Researcher: The target is an anti-sigma factor antagonist from Modestobacter: MSAPSGTRDLDVRVGMIDGGCTVTVVGEVDTLGAPVLGGCLDELLACPDVRAVELDLSGVTFLDSAGLTVLVRAHRTAEGSGRVLRLRCGTGRAVLRPLQLTGLVDVLTLADAPDGLSRHLNV

The starting binder is an antibody Fv: VH: QVQLVQSGAEVKKPGSSVKVSCKASGYTSDDDIVHWVRQAPGQGLEWIGVIDPFIGMAAYNQKFKGRATITADKSTSTAYMELSSLRSEDTAVYYCARGRFENPYSISPFDVWGQGTLVTVSS VL: QIQLTQSPSSLSASVGDRVTITCSASSSVSSVYWYQQKPGKAPKAWIYKTSNLASGVPSRFSGSGSGTDYTLTISSLQPEDFATYYCQQSSNGRWTFGGGTKVEIK

Co-folded model of the target and the binder:
Amino acid sequence: MSAPSGTRDLDVRVGMIDGGCTVTVVGEVDTLGAPVLGGCLDELLACPDVRAVELDLSGVTFLDSAGLTVLVRAHRTAEGSGRVLRLRCGTGRAVLRPLQLTGLVDVLTLADAPDGLSRHLNV
Amino acid sequence: QVQLVQSGAEVKKPGSSVKVSCKASGYTSDDDIVHWVRQAPGQGLEWIGVIDPFIGMAAYNQKFKGRATITADKSTSTAYMELSSLRSEDTAVYYCARGRFENPYSISPFDVWGQGTLVTVSS
Amino acid sequence: QIQLTQSPSSLSASVGDRVTITCSASSSVSSVYWYQQKPGKAPKAWIYKTSNLASGVPSRFSGSGSGTDYTLTISSLQPEDFATYYCQQSSNGRWTFGGGTKVEIK
């Protein structure tokens, strides 16, 4: 399943790995893009053979409340079915600022640490 | 250095709304966010919510969700907090305060505060 | 959500005394922040990230702690230190304040 065509298209690509998949997202996860990503995650998290999803958001350039809703829903779905959803956020402001502002950095499972810093600065 | 200047004191009747402004002057940055905090007479500090003017996203203390609306106008460097359905227990000094993103995973606390706006709710 | 409990709620001490204020979190936090507020004034940032003094804060102030237990200490209380002190944590888009500690001079 790929993002819609256009000048501001969201690109969603799925790669299969042992025990799960990777989902690579490039572009804007807004009112137009969020349903595309949401549909993709819903399908993967319903597949019995997919036990872990690594969601790579490092190519995302914009993330609004519609996108955040998709992430929260996918998180809850994974939790409720014993699956793992892990987010790679990268170091860009477009993903991290919304997650920090809303407190979702402590709810969602984040896979990476930017520039050697921990998600929790416990030093 | 930044200064936050708030609108003047207000007297309101129960059931009405109030909108308090907070204008930033001096050096500002795209990393700045604006918090709203209130303090009832003789009481402690209570966080209401925050806005990130750069991405246009607000987040709220659950207690105030549905009654508080926080907005910002980047062109005037002014943030606003509107509280609806006022009750006598909403009588308080309302402060704006600046925080800022320090790195992808860290937000500073409230390093610059406005002078406060007394809102009195009485019949 | 994390609750912060400050102790004591108020205290009286003499100039020159060592004063310690505690802030206990209901669950572990990575750090706390402290604010000083004088009557009729807005709070001021006082201590950042548990132990770092804000600009202009006298060296008689210090902060320490980890996990759930944090302190603010004034090594030799001065008359200008009369104020209410608030701790705060800022995890997860939830900015929670303690109830405050009022420091009065005998």

Where do they meet?

Modeller: Every structure and outcome here is a prediction, untested by experiment. H: and L: mark the binder's heavy and light chains, each numbered sequentially; target residues have no prefix.

The site is largely helical. H:Asp31 forms salt bridges with Arg93 and Arg97, and Arg97 also pairs with H:Asp52 and hydrogen-bonds to the H:Asp30 backbone. H:Val50, H:Phe54, H:Ile55 and H:Met57 cover a patch around Arg97, Pro98 and Leu101, while CDR-H3 lies against Leu96 and Gln100. Each candidate is compared with the reference, the best design so far.

Researcher: What does L:S91T do?

Modeller: L:Ser91, in CDR-L3, grazes Asp106. Predicted binding is essentially unchanged, so the starting design remains the reference. Threonine makes the same marginal contact, its extra methyl apparently adding little.

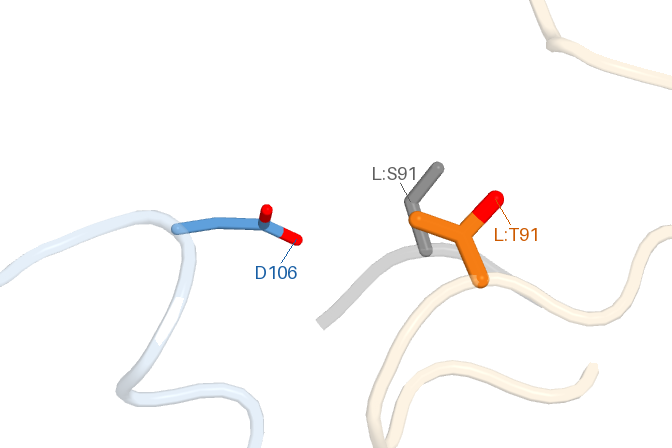
L:S91T beside Asp106, with the old side chain gray, the new one orange and the target blue. Here and below, any dashes link polar atoms that lie close in one sampled model; the text counts only contacts that most of the models share.

Researcher: And H:A58T + H:I107D?

Modeller: H:Ala58 in CDR-H2 brushes Leu101, and H:Ile107 in CDR-H3 rests against Gln100. The pair is computed to be highly unfavorable. No reliable pose emerges. Putting a charge where a hydrophobic side chain packed may be costly, but either substitution could be responsible.

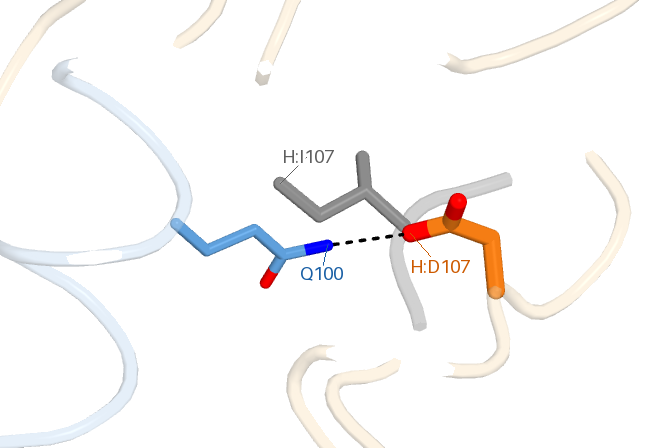
H:I107D with target Gln100.

Researcher: What about H:D32E?

Modeller: H:Asp32, in CDR-H1, only just reaches Arg97. The candidate comes out level in the prediction and is not kept. Glutamate stays equally peripheral. H:Asp30 gains a salt bridge to Arg93 while H:Asp31 loses both of its own, suggesting that this acidic loop has more than one way to meet the arginines.

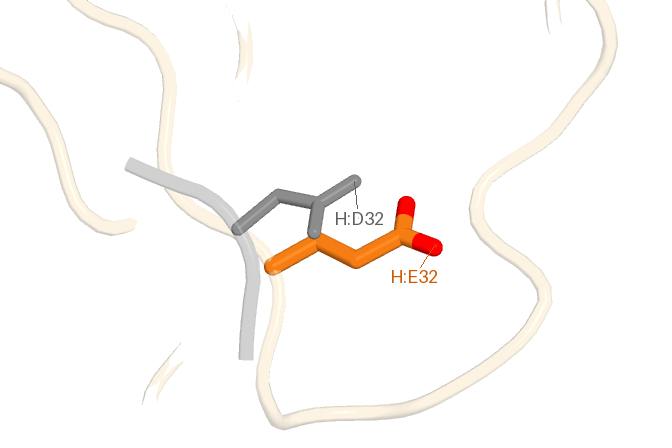
H:D32E, with no target residue near enough to draw.

Researcher: How does H:F54Q fare?

Modeller: The H:Phe54 ring, in CDR-H2, lies against Arg97. Affinity is expected to stay about the same, and the reference stands. Glutamine hardly reaches Arg97, H:Ile55 loses its packing against Arg97 and Pro98, and H:Tyr105 picks up Leu121. The ring appears dispensable.

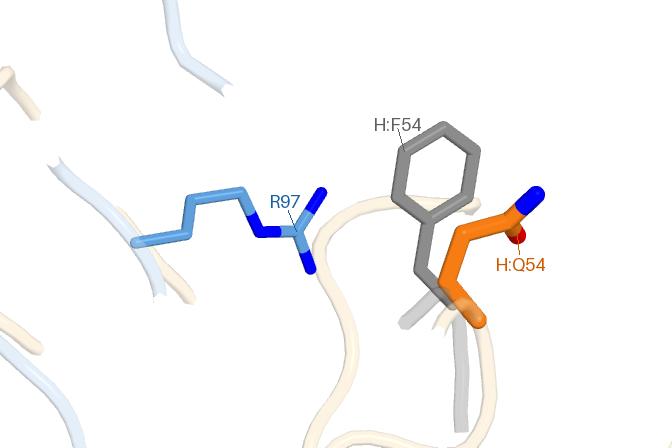
H:F54Q with target Arg97.

Researcher: What happens with H:S106H + L:R94P?

Modeller: H:Ser106 in CDR-H3 has no consistent target contact, and L:Arg94 in CDR-L3 grazes Thr102. This candidate comes out ahead in the prediction and becomes the reference. Histidine lightly touches Gln100, while proline makes no lasting contact, which hardly explains the gain. Proline might stiffen its loop, or losing a positive charge might suit an arginine-bearing site, but the two substitutions' contributions cannot be separated.

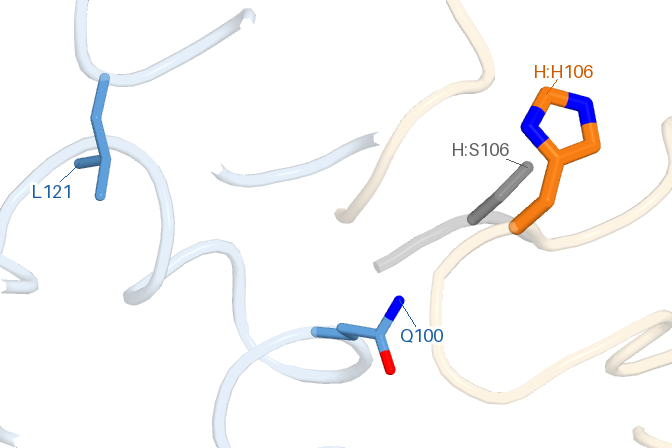
H:S106H with target Gln100 and Leu121.

Researcher: And H:D52N + H:I107L?

Modeller: H:Asp52, in CDR-H2, pairs with Arg97 and lies against Leu101; H:Ile107 now only brushes Gln100. Predicted binding is much weaker, and the complex has no dependable pose. Asparagine keeps aspartate's size but lacks its charge, so a lost salt bridge is a plausible cause, though leucine's different branching may also matter.

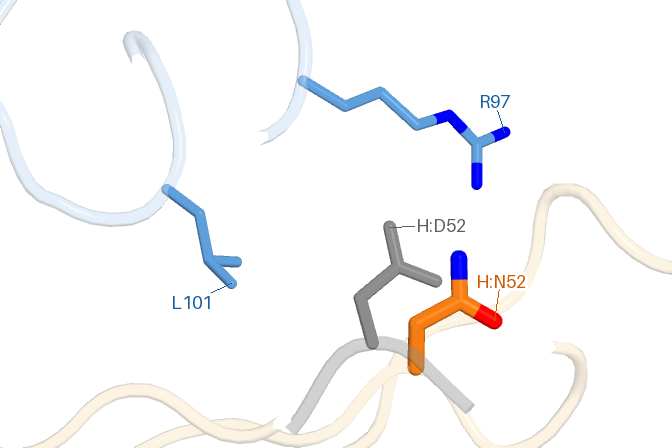
H:D52N overlaid on the reference pose, with Arg97 and Leu101.

Researcher: What does H:Y105F do?

Modeller: In this reference, H:Tyr105 of CDR-H3 sits against Pro114. The score is about even, so tyrosine stays. Phenylalanine contacts Thr91 and Leu96 as well as Pro114. The hydroxyl seems unnecessary, and the broader contact brings no evident benefit.

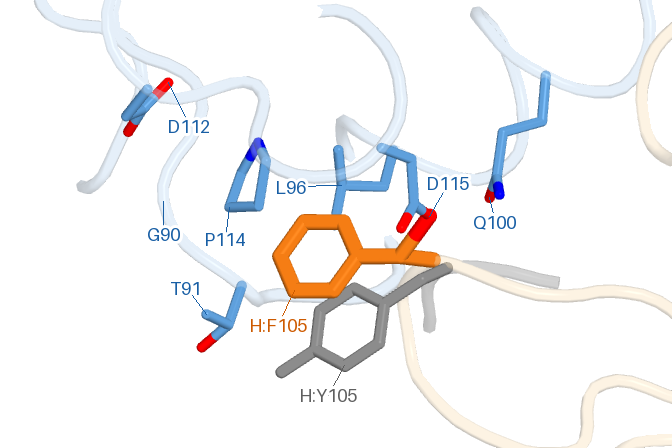
H:Y105F among target residues including Thr91, Leu96 and Pro114.

Researcher: What about H:D52M + H:R100I?

Modeller: H:Asp52 holds its salt bridge to Arg97 and touches Leu101, whereas H:Arg100 in CDR-H3 has no regular partner on the target. The pair is expected to reduce affinity sharply. The binder cannot be placed with confidence. Both candidates lacking the H:Asp52 charge suffer, which points to that salt bridge, although each carries a second substitution.

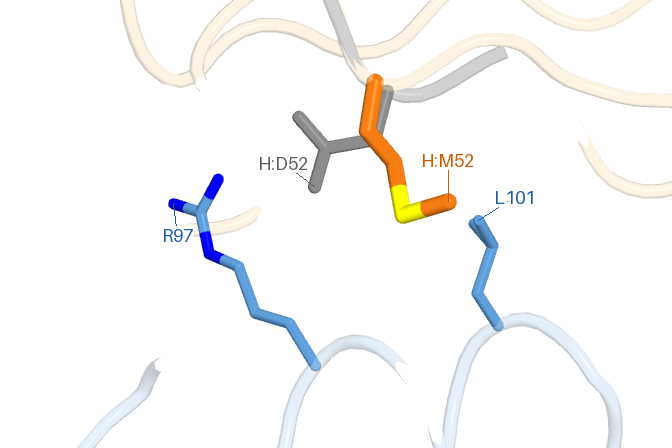
H:D52M overlaid on the reference pose, with Arg97 and Leu101.

Researcher: How does H:G99S fare?

Modeller: H:Gly99, in CDR-H3, makes no persistent contact with the target. The substitution is computed to be favorable and joins the reference. Serine makes none either, so contacts do not explain the result. Being less flexible than glycine, it may help hold the loop in shape.

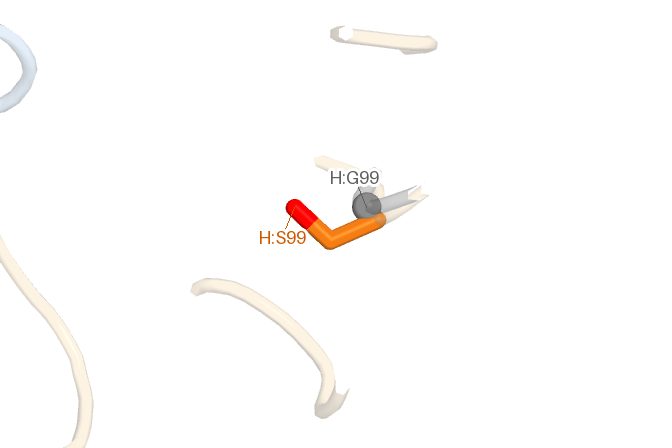
H:G99S, with no target residue close enough to show.

Researcher: And H:M57R?

Modeller: H:Met57, in CDR-H2, nestles among Asp64, Leu68, Pro98 and Leu101. The candidate is far inferior by the score. No trustworthy pose is available. Despite Asp64, the patch is mostly nonpolar, and burying arginine's charge there is probably expensive.

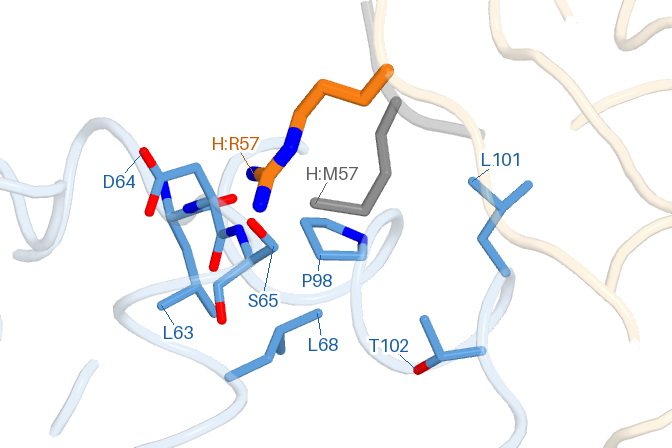
H:M57R overlaid on the reference pose, with residues including Asp64, Leu68, Pro98 and Leu101.

Researcher: What happens with L:G93A?

Modeller: L:Gly93, in CDR-L3, shares a backbone-to-backbone hydrogen bond with Gln100. Alanine comes out far behind in the prediction. Its contacts are uncertain because the pose is unresolved. The close approach of the backbones may leave no room for a methyl, or may need a conformation that glycine adopts most easily.

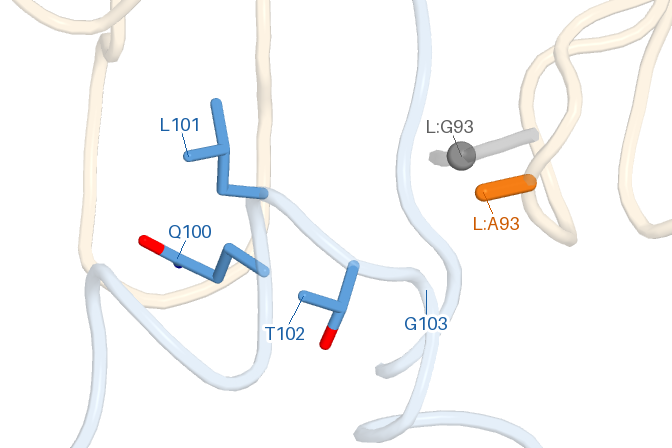
L:G93A with target Gln100, Leu101, Thr102 and Gly103.

Researcher: What about H:M57F?

Modeller: The methionine again starts against Asp64, Leu68, Pro98 and Leu101. Predicted binding is stronger, and this candidate becomes the reference. Phenylalanine keeps those neighbors and adds Thr102, while Leu101 gains contact with H:Phe101 and loses it with H:Asp52. A broad, uncharged ring probably covers this patch better than methionine, without the burial cost that arginine would pay.

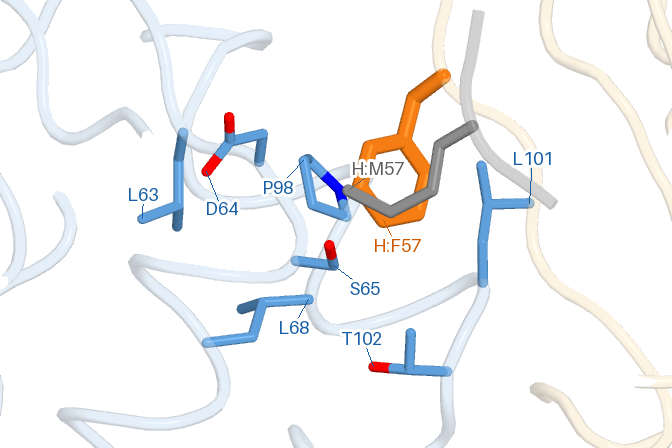
H:M57F with residues including Asp64, Leu68, Pro98, Leu101 and Thr102.

Researcher: And H:N103W + L:W95I?

Modeller: H:Asn103 in CDR-H3 has no stable target contact, while L:Trp95 in CDR-L3 presses against Leu101. Together the substitutions are computed to be strongly unfavorable, leaving no credible pose. Isoleucine may cover Leu101 poorly, or the new tryptophan may crowd CDR-H3; this pair cannot distinguish the two.

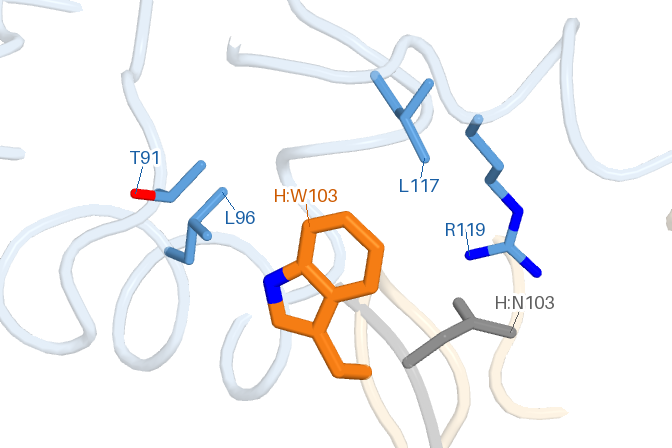
H:N103W with target Thr91, Leu96, Leu117 and Arg119.

Researcher: What does L:G93L do?

Modeller: The L:Gly93 backbone now hydrogen-bonds to the backbones of both Gln100 and Gly103. Leucine is expected to reduce affinity greatly. It lies against Thr102 in a shifted pose, without those bonds. L:Asn92 loses Gln100 and Val105, and H:Ala59 loses Leu101. Taken with alanine, this suggests that the backbone fit here accommodates side chains poorly.

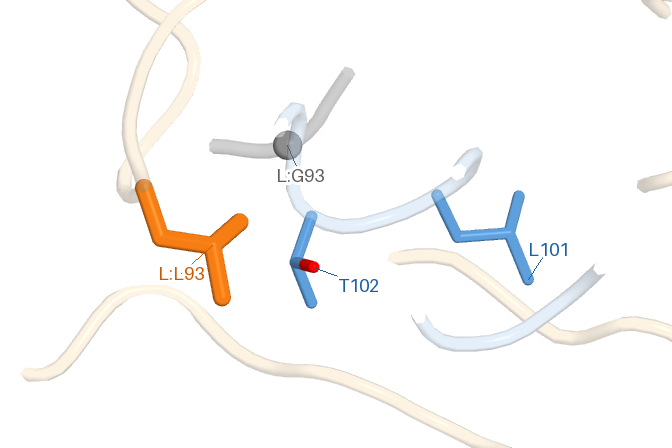
L:G93L with Leu101 and Thr102, the old binder overlaid on the new pose.

Researcher: How does L:S51F fare?

Modeller: L:Ser51, in CDR-L2, does not consistently reach the target. The prediction is about level, so serine stays. Phenylalanine finds no steady partner either, as would be expected outside the core interface, though H:Ala59 gains contact with Thr102.

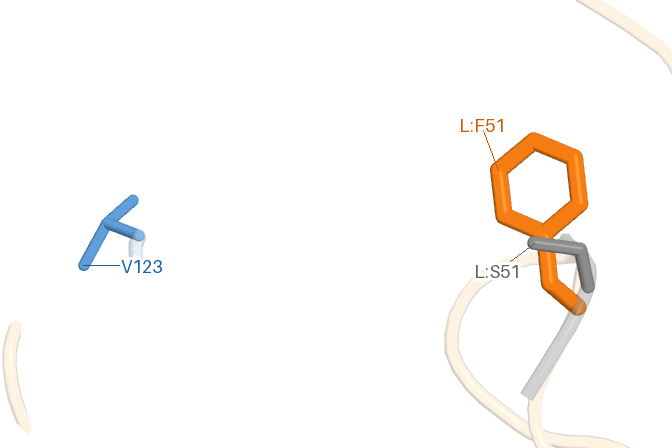
L:S51F with target Val123.

Researcher: And H:V50A?

Modeller: H:Val50, in CDR-H2, leans on Leu101. Predicted binding scarcely changes, and the reference is retained. Alanine loses that contact, but H:Ile33 meets Leu101 and H:Ala59 meets Thr102, which may compensate.

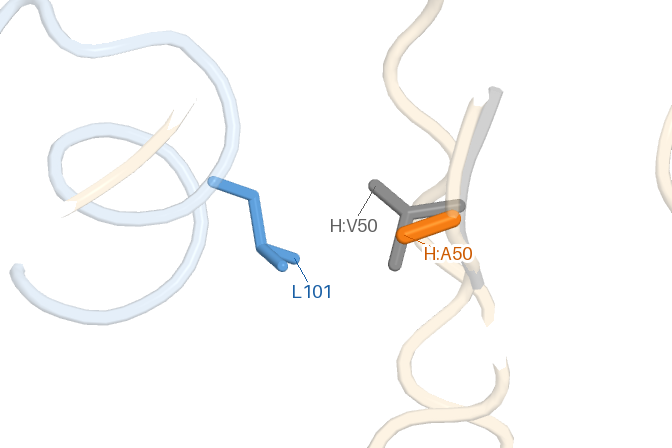
H:V50A with target Leu101.

Researcher: Which design is best overall?

Modeller: The one carrying H:M57F + H:G99S + H:S106H + L:R94P. It is far superior to the start by the score, and its interface is predicted with confidence. Its sequence is: VH: QVQLVQSGAEVKKPGSSVKVSCKASGYTSDDDIVHWVRQAPGQGLEWIGVIDPFIGFAAYNQKFKGRATITADKSTSTAYMELSSLRSEDTAVYYCARSRFENPYHISPFDVWGQGTLVTVSS VL: QIQLTQSPSSLSASVGDRVTITCSASSSVSSVYWYQQKPGKAPKAWIYKTSNLASGVPSRFSGSGSGTDYTLTISSLQPEDFATYYCQQSSNGPWTFGGGTKVEIK

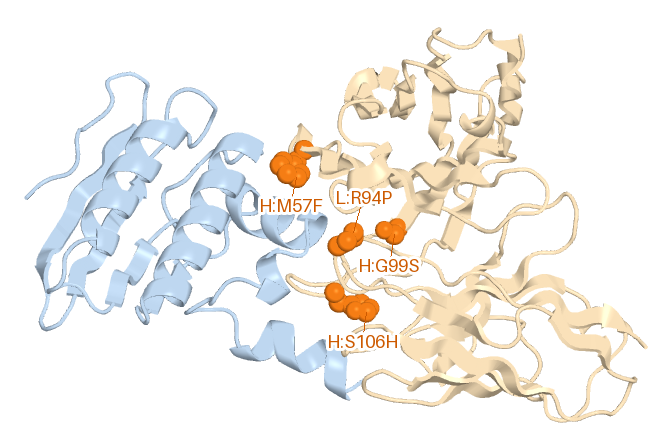
The whole final complex, with the target pale blue, the binder pale orange and the side chains that differ from the start as orange spheres.

Researcher: What does this target want from a binder?

Modeller: The predictions favor acidic side chains facing Arg93 and Arg97. H:Asp52 looks especially important, though the evidence comes from paired substitutions, while the salt bridges around H:Asp31 can rearrange. They favor nonpolar cover over Leu68, Pro98 and Leu101, supplied by H:Phe57 and probably helped at Leu101 by L:Trp95 and H:Phe101. They also favor L:Gly93, whose backbone bonds to Gln100 and Gly103, with H:Pro104 providing another hydrogen bond to Gln100. H:Ser99 and the H:His106 and L:Pro94 pair are worth keeping despite little direct contact.

There is some latitude at H:Val50, H:Phe54 and H:Tyr105. The predictions argue against arginine in place of H:Phe57 and against adding a side chain at L:Gly93, and, less certainly, against neutralizing H:Asp52, shrinking L:Trp95 or making H:Ile107 acidic.